# Shaping an antibody against a Leptospira helix-turn-helix protein

The starting design was an antibody Fv seated against a DNA-binding helix-turn-helix protein from Leptospira. All structures and binding effects described here were predicted by computation, and none is an experimental finding.

Target sequence: MDITALEKKLVHIIKEERIYLDEDIRLPDVSEELGISVHQLSFFLNNHLGMNFNNYINRFRVEEAKSMLINDPSRSVVSVGIAVGFNSNSSFYKAFLKETGMSPKQFRETQTKVIHFQSSPSPTTDVPSETKLSL

Starting design: VH: EVQLVQSGAEVKKPGESLKISCKGSGYTSRFFFIGWVRQMPGEGLEWLGIIRHPSSRTKYSPSFQGQVTISVDKSINTAYLHWSSLKASDTAMYFCARRDIGRPPGGESTSGFDPWGQGTLVTVSS VL: EIQMTQSPSTLSASVGDRVTITCRASQSVNLFLAWYQQKPGKAPKLLIYKTSNLASGVPSRFSASGSGTEFTLTISGLQPDDFATYYCQQSQNGTYAFGQGTKVEIK

The predicted pose of the binder on its target:
Amino acid sequence: MDITALEKKLVHIIKEERIYLDEDIRLPDVSEELGISVHQLSFFLNNHLGMNFNNYINRFRVEEAKSMLINDPSRSVVSVGIAVGFNSNSSFYKAFLKETGMSPKQFRETQTKVIHFQSSPSPTTDVPSETKLSL
Amino acid sequence: EVQLVQSGAEVKKPGESLKISCKGSGYTSRFFFIGWVRQMPGEGLEWLGIIRHPSSRTKYSPSFQGQVTISVDKSINTAYLHWSSLKASDTAMYFCARRDIGRPPGGESTSGFDPWGQGTLVTVSS
Amino acid sequence: EIQMTQSPSTLSASVGDRVTITCRASQSVNLFLAWYQQKPGKAPKLLIYKTSNLASGVPSRFSASGSGTEFTLTISGLQPDDFATYYCQQSQNGTYAFGQGTKVEIK
Repeated sequence: MDITALEKKLVHIIKEERIYLDEDIRLPDVSEELGISVHQLSFFLNNHLGMNFNNYINRFRVEEAKSMLINDPSRSVVSVGIAVGFNSNSSFYKAFLKETGMSPKQFRETQTKVIHFQSSPSPTTDVPSETKLSL
Repeated sequence: EVQLVQSGAEVKKPGESLKISCKGSGYTSRFFFIGWVRQMPGEGLEWLGIIRHPSSRTKYSPSFQGQVTISVDKSINTAYLHWSSLKASDTAMYFCARRDIGRPPGGESTSGFDPWGQGTLVTVSS
Repeated sequence: EIQMTQSPSTLSASVGDRVTITCRASQSVNLFLAWYQQKPGKAPKLLIYKTSNLASGVPSRFSASGSGTEFTLTISGLQPDDFATYYCQQSQNGTYAFGQGTKVEIK
């Protein structure tokens, strides 16, 4: 079987309907849609992608959580984790740390500083006369 | 618009078999649950079980496991609740309901059942 | 299986009252808790999902909160249309147990 084609089809199925939002999604639910056995899908994930099904699904959940943390800054971290399909706050924190290297709260704080920085007015005139001499 | 239309009321005798249906239309996604819920006369709601689409993976409430069978005919978007041998205590209103798994970009999963069918009244009497 | 217990079983209130219904779970359901309204002879209607989010078209006088094992539904400024039975439902770990219901009677 073409490994690249299988991965592309898998990503398409998962992302098209955001099935990772289902907190109880399991291998048979996905393998059925792919038209392959549970064993074939498990083998592909472990041997070609190097991860189990839960970790694979959690990558998509974390990616959506990043966007949600930034786009809805008043929303609690716990609510974000549940909204993207995690069963518990602890599983959300663990997966988020694994994928990004930081906690959801740290991520939001870092990105909030970037957003404020990027939203500064664009300069439309020359540098003020008090600027240091360029080298 | 997503709609669930259930089969009509049934009057049966103890020991007879019965299969009631829940036909869906207006679906915008291929991944969803159909749940079955019982309401005995004058009583509350009790979940019987769910079936996932497209995998047909089922899960039953422990109280009802072995008493009913949930199935789906994917070709006609119809879920079924089946008794092999009805009892008088099966007299109740039966609802089906749909839970979406995912949503189009920009929406959230509710993790709740919406919409519901109109209900099927099953009367089992001697 | 997770047991869901509502209180009170029945309450009477006047139009304009603030009404609170409690739902308790036998073990943590995190935030996987929904509320439904059911009027006589009708199918249930989703009101609240994931603890505190209003479903589409639900009036803002409905609100809900909680976490873990204790949850509340509040109706601020009870209206005649709010005469109904209310059910909580947990959806933790692929199970869907309902509370036994709370009948709200308007006097």

Numbering is sequential along each chain, and antibody residues are labelled heavy or light.

The heavy chain faced an acidic surface, where its Arg30, Arg52, Arg57 and Arg99 formed salt bridges and its Phe31 lay against target Ile13 and Ile19. The light chain covered a neighbouring patch around target Ile82.

## The acidic surface from target Glu16 to Glu33

Swapped into the starting design, the first baseline, heavy arginine 30 to histidine left predicted binding about the same and was not kept. Arginine had formed salt bridges with target Glu16, Glu17 and Glu33. Histidine gave these up but kept the backbone hydrogen bond to Glu17 and hydrogen-bonded to Glu33, which may have compensated.

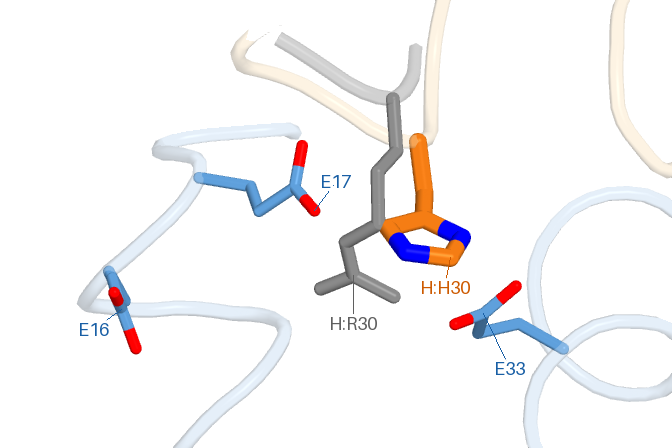
Heavy arginine 30 to histidine beside target Glu16, Glu17 and Glu33, with the old side chain gray, the new one orange and target residues blue. Here and below, any dashes link polar atoms that lie close in one sampled model; a bond that most other predictions lack is treated as absent in the text.

Predicted binding after changing heavy phenylalanine 33 to leucine was much the same, so phenylalanine stayed. Its ring had rested on target Asp22, whereas leucine found no lasting contact, suggesting that this packing contributed little.

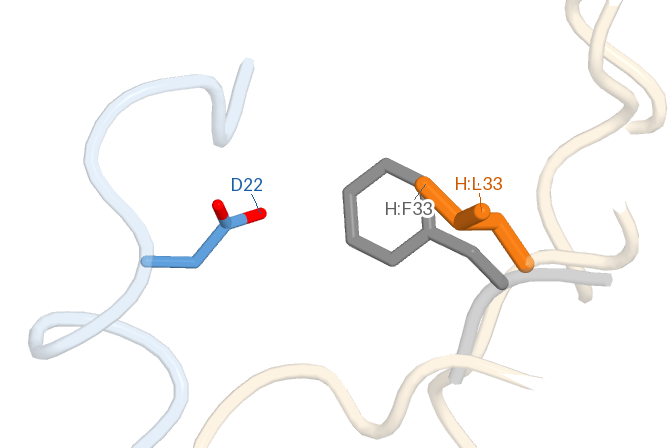
Heavy phenylalanine 33 to leucine, with target Asp22.

The variant carrying light glycine 94 to glutamate outperformed the baseline in modelled binding and replaced it. Glycine had only grazed target Asp24. Glutamate packed against that residue, made a backbone hydrogen bond to it and reached target Arg26, a positive partner amid the acids, to form a salt bridge.

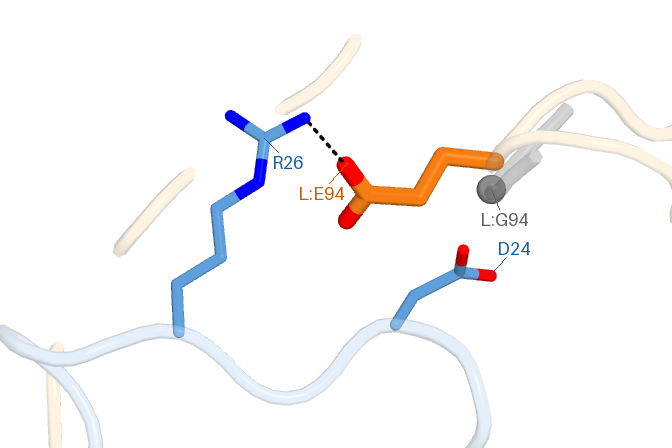
Light glycine 94 to glutamate, with target Asp24 and Arg26.

When introduced together, heavy serine 29 to lysine and heavy arginine 57 to tyrosine impaired predicted binding, and both were dropped. Lysine lost serine's hydrogen bond to target Glu17. Tyrosine hydrogen-bonded to target Arg26 but gave up arginine's salt bridge with Asp29 and its hydrogen bond to the Asp24 backbone. This variant alone could not separate the effects.

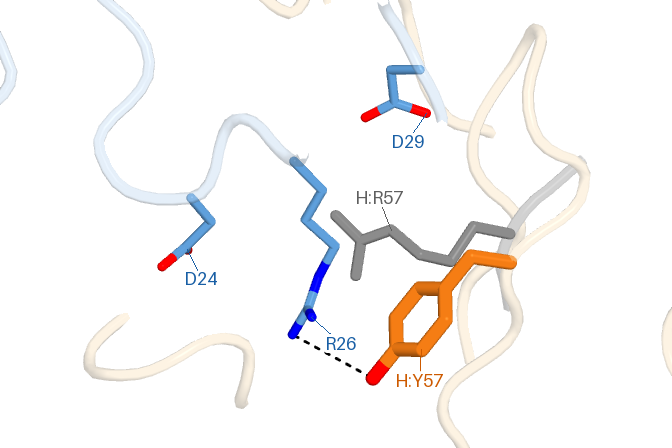
Heavy arginine 57 to tyrosine, with target Asp24, Arg26 and Asp29.

## The light-chain loops and the heavy-chain contacts beside them

In the baseline, changing light phenylalanine 32 to leucine did not appreciably alter computed binding and was not adopted. Leucine still lay against target Glu23 and Asn87 but no longer reached Ile82, a contact that appeared dispensable from this position.

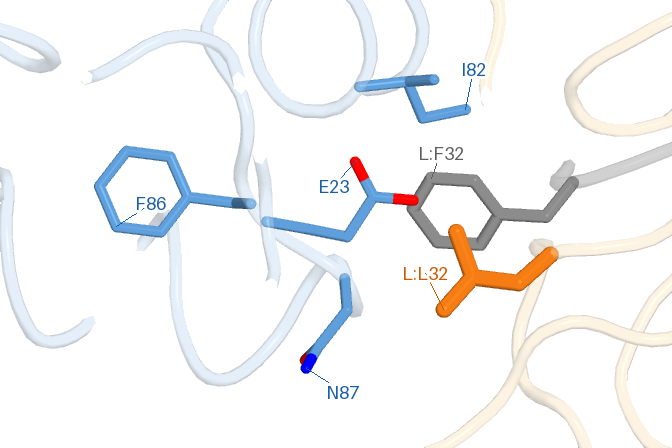
Light phenylalanine 32 to leucine, with target Glu23, Ile82, Phe86 and Asn87.

Binding after changing light glutamate 94 to serine was predicted to be weaker, so glutamate remained. Serine hydrogen-bonded to target Asp24 but lost the packing there and the salt bridge with Arg26. A short polar side chain seemed unable to replace the longer one.

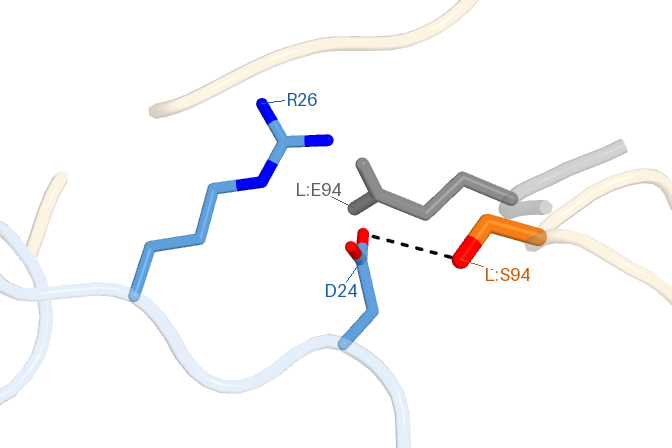
Light glutamate 94 to serine, with target Asp24 and Arg26.

A variant with only heavy serine 29 to lysine roughly matched the baseline in predicted binding and was set aside. The hydrogen bond to target Glu17 disappeared again, at no evident cost. This pointed to the tyrosine at heavy position 57 as the likely cause of the earlier pair's decline.

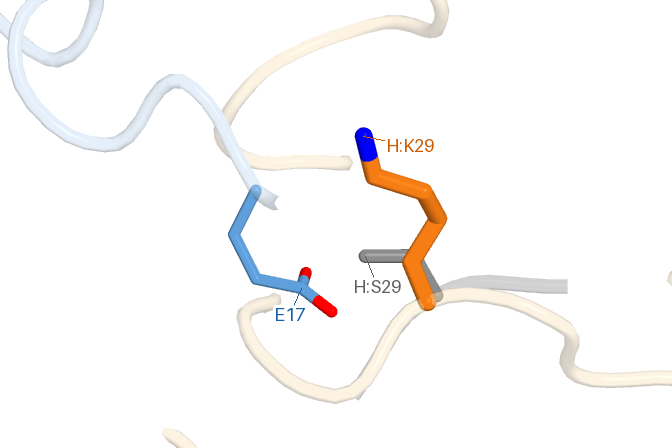
Heavy serine 29 to lysine, with target Glu17.

When introduced, heavy arginine 52 to glutamate impaired modelled binding and was rejected. In the baseline, arginine had paired with target Asp22 and Asp29. Glutamate instead put a negative charge beside Asp29, probably repelling it, and heavy Arg57 lost its bonds to target Asp24 and Asp29.

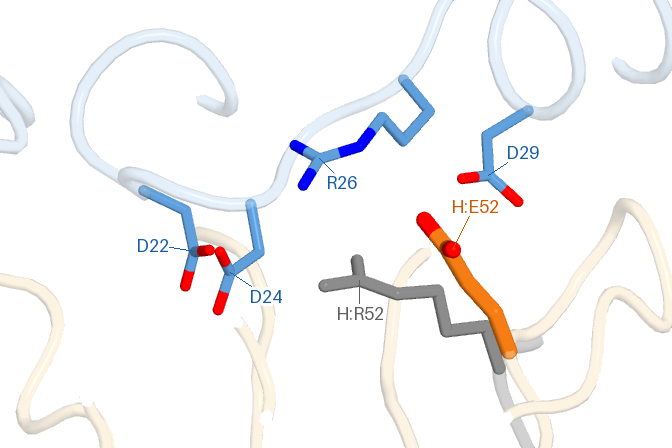
Heavy arginine 52 to glutamate, with target Asp22, Asp24, Arg26 and Asp29.

Swapped into the baseline, light leucine 31 to proline reduced predicted binding and was discarded. Leucine had covered the hydrophobic target residues Val78 and Ile82, while proline reached only Ile82. Light Asn30 also lost its hydrogen bond to the target Asn87 backbone, and light Phe32 left Ile82, perhaps because the rigid proline reshaped the loop.

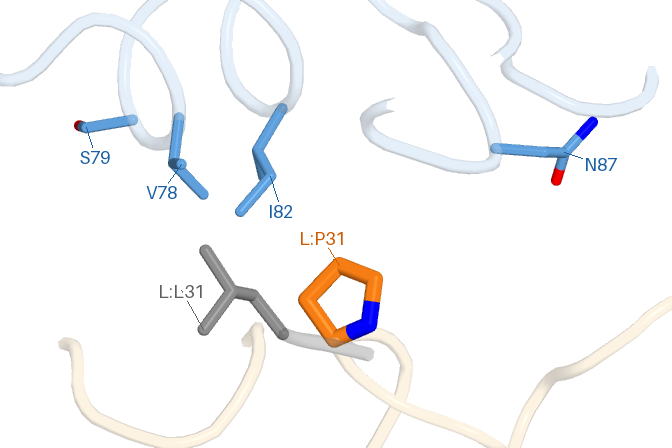
Light leucine 31 to proline, with target Val78, Ser79, Ile82 and Asn87.

## The stretch from target Asp22 to Asp29

Computed binding after changing heavy arginine 52 to glutamine was stronger, and this variant became the baseline. Glutamine surrendered the salt bridges with target Asp22 and Asp29 and simply rested against Asp29. Meanwhile, heavy Phe31 gained contact with target Ile25 and Asp29, and heavy Arg30 packed against target Glu33. A smaller, neutral residue may have let its neighbours settle without the repulsion that glutamate had brought.

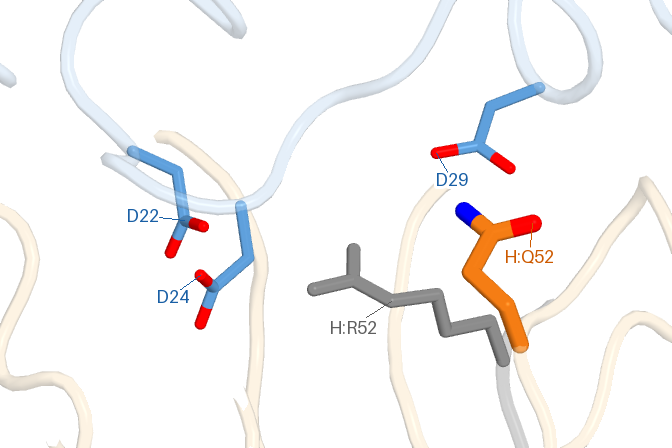
Heavy arginine 52 to glutamine, with target Asp22, Asp24 and Asp29.

The variant carrying heavy arginine 57 to lysine fell far below the baseline in predicted binding, so arginine stayed. Arginine had bonded to target Asp29 and the Asp24 backbone while lying against Arg26, but lysine merely brushed Pro28. Positive charge was apparently insufficient without arginine's flat guanidinium group, which can donate hydrogen bonds in several directions.

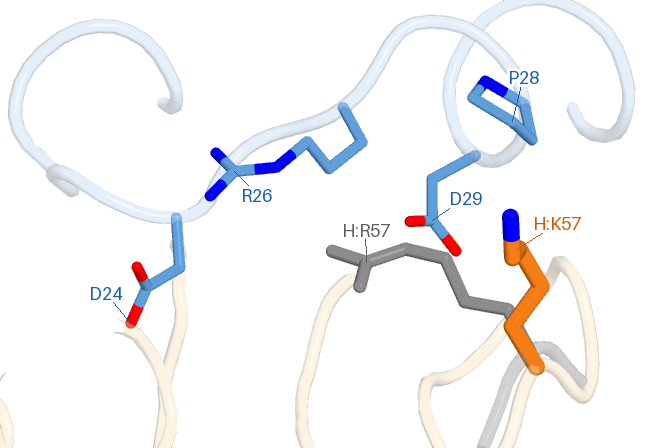
Heavy arginine 57 to lysine, with target Asp24, Arg26, Pro28 and Asp29.

Introduced together, heavy phenylalanine 33 to tyrosine and light serine 91 to lysine improved predicted binding, and both entered the baseline. Phenylalanine had by then been resting on target Asp24, whereas tyrosine packed against Asp22 and hydrogen-bonded to it. Serine had scarcely reached target Glu23, whereas lysine formed salt bridges with Glu23 and Asp24. Both new side chains suited the acidic loop, though neither was tested alone.

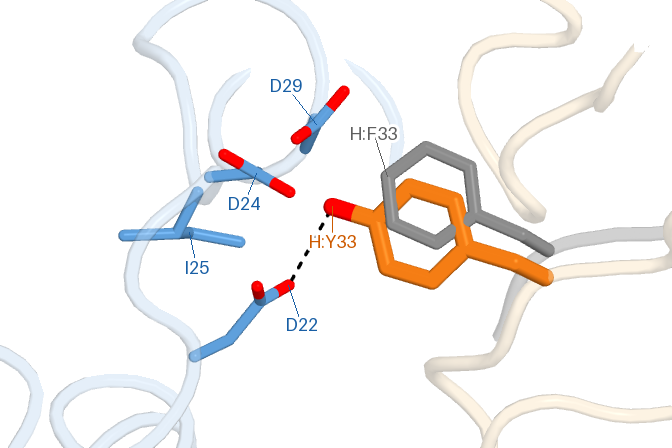
Heavy phenylalanine 33 to tyrosine, with target Asp22, Asp24, Ile25 and Asp29.

Placed in this baseline, light glutamate 94 to histidine made little difference to modelled binding and was not kept. Histidine lost the salt bridge with target Arg26 but also removed a negative charge near Asp24, so the effects may have cancelled. Like glutamate, and unlike glycine or serine, it packed against Asp24.

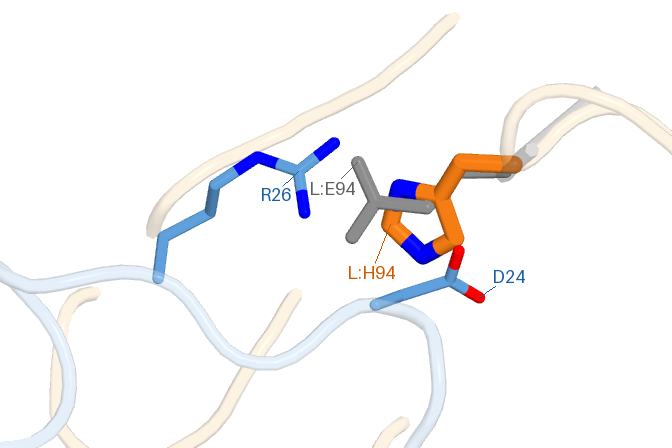
Light glutamate 94 to histidine, with target Asp24 and Arg26.

## Around target Ile19 and the adjoining loop

Predicted binding after changing heavy isoleucine 101 to valine and heavy serine 109 to threonine was about the same, and neither was retained. The shorter valine lost contact with target Ile19 but stayed on Asp22, and threonine lay against target Leu21 as serine had.

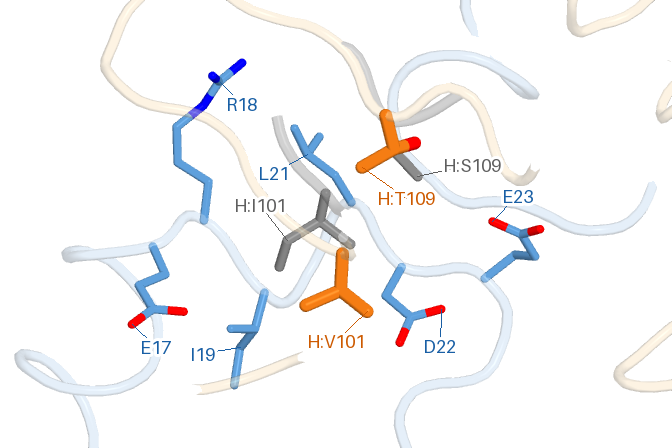
Heavy isoleucine 101 to valine and serine 109 to threonine, with target residues including Ile19, Leu21 and Asp22.

The variant with heavy phenylalanine 31 to valine underperformed the baseline in computed binding and was dropped. The ring had nestled among target Ile13, Ile19, Ile25 and Val30, with Glu17, Asp29 and Glu33 alongside. Valine only skimmed Glu17 and Glu33. Although hydrophobic, it was probably too small to fill this site.

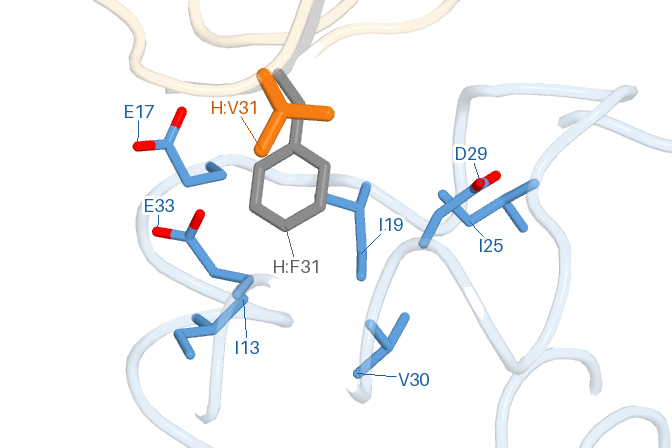
Heavy phenylalanine 31 to valine, with target residues including Ile13, Ile19, Ile25 and Val30.

When introduced, heavy arginine 103 to tryptophan had no clear effect on predicted binding, and arginine stayed. Tryptophan lost the salt bridge with target Glu17 and made no stable contact of its own, while heavy Ile101 came away from target Ile19. The contacts did not explain why these losses were tolerated.

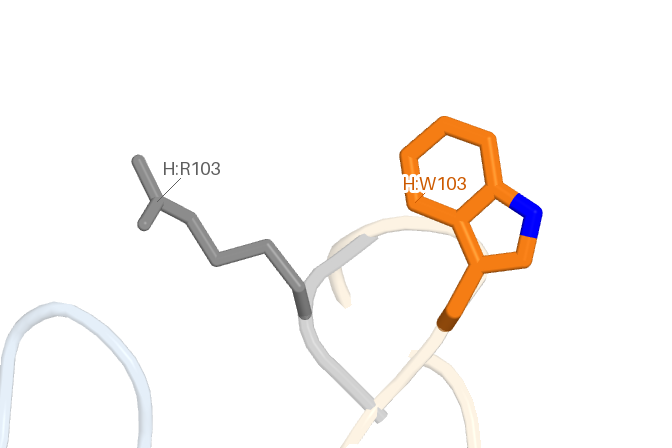
Heavy arginine 103 to tryptophan, with the old binder laid onto the new pose and no target residue close enough to draw.

Swapped in together, heavy glutamine 52 to phenylalanine and light lysine 91 to serine weakened predicted binding, and neither was kept. Phenylalanine held the contact with target Asp29 and added Ile25, which heavy Phe31 no longer touched. Serine lost the salt bridges with target Glu23 and Asp24. Competition between the rings, the missing charge or both could have been responsible.

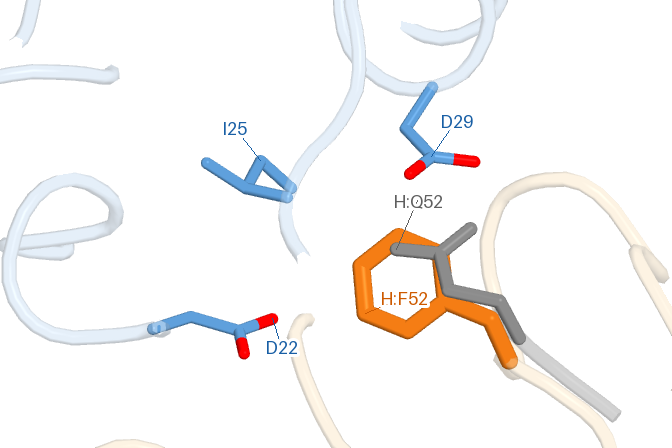
Heavy glutamine 52 to phenylalanine, with target Asp22, Ile25 and Asp29.

## The whole interface

The best design carried heavy phenylalanine 33 to tyrosine, heavy arginine 52 to glutamine, light serine 91 to lysine and light glycine 94 to glutamate. It was predicted to bind far better than the starting design, and its interface was modelled with confidence.

Final design: VH: EVQLVQSGAEVKKPGESLKISCKGSGYTSRFFYIGWVRQMPGEGLEWLGIIQHPSSRTKYSPSFQGQVTISVDKSINTAYLHWSSLKASDTAMYFCARRDIGRPPGGESTSGFDPWGQGTLVTVSS VL: EIQMTQSPSTLSASVGDRVTITCRASQSVNLFLAWYQQKPGKAPKLLIYKTSNLASGVPSRFSASGSGTEFTLTISGLQPDDFATYYCQQKQNETYAFGQGTKVEIK

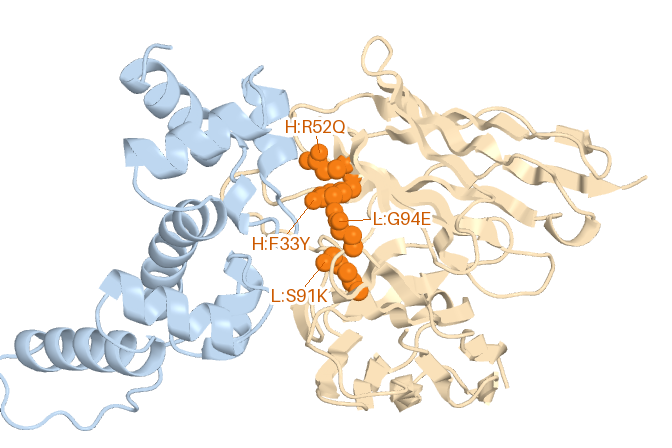
The final complex, with the target pale blue, the antibody pale orange and the side chains that differ from the start as orange spheres.

The predictions favored a binder anchored by a large hydrophobic ring at heavy position 31, among the target's isoleucines, and by arginine at heavy 57, spanning target Asp24 and Asp29. They preferred neutral glutamine at heavy 52, leucine at light 31 against target Ile82, and a side chain at light 94 large enough to pack against target Asp24. Along the target's Asp22, Glu23 and Asp24, they favored the combination of a hydrogen-bonding tyrosine at heavy 33 and a positive lysine at light 91.

Heavy positions 29, 30, 101, 103 and 109 and light 32 tolerated the changes tried, without predicted gain. The changes to avoid, by these predictions, were shrinking heavy Phe31, placing an acid at heavy 52, putting proline at light 31, leaving light 94 small, and replacing heavy Arg57, even with lysine.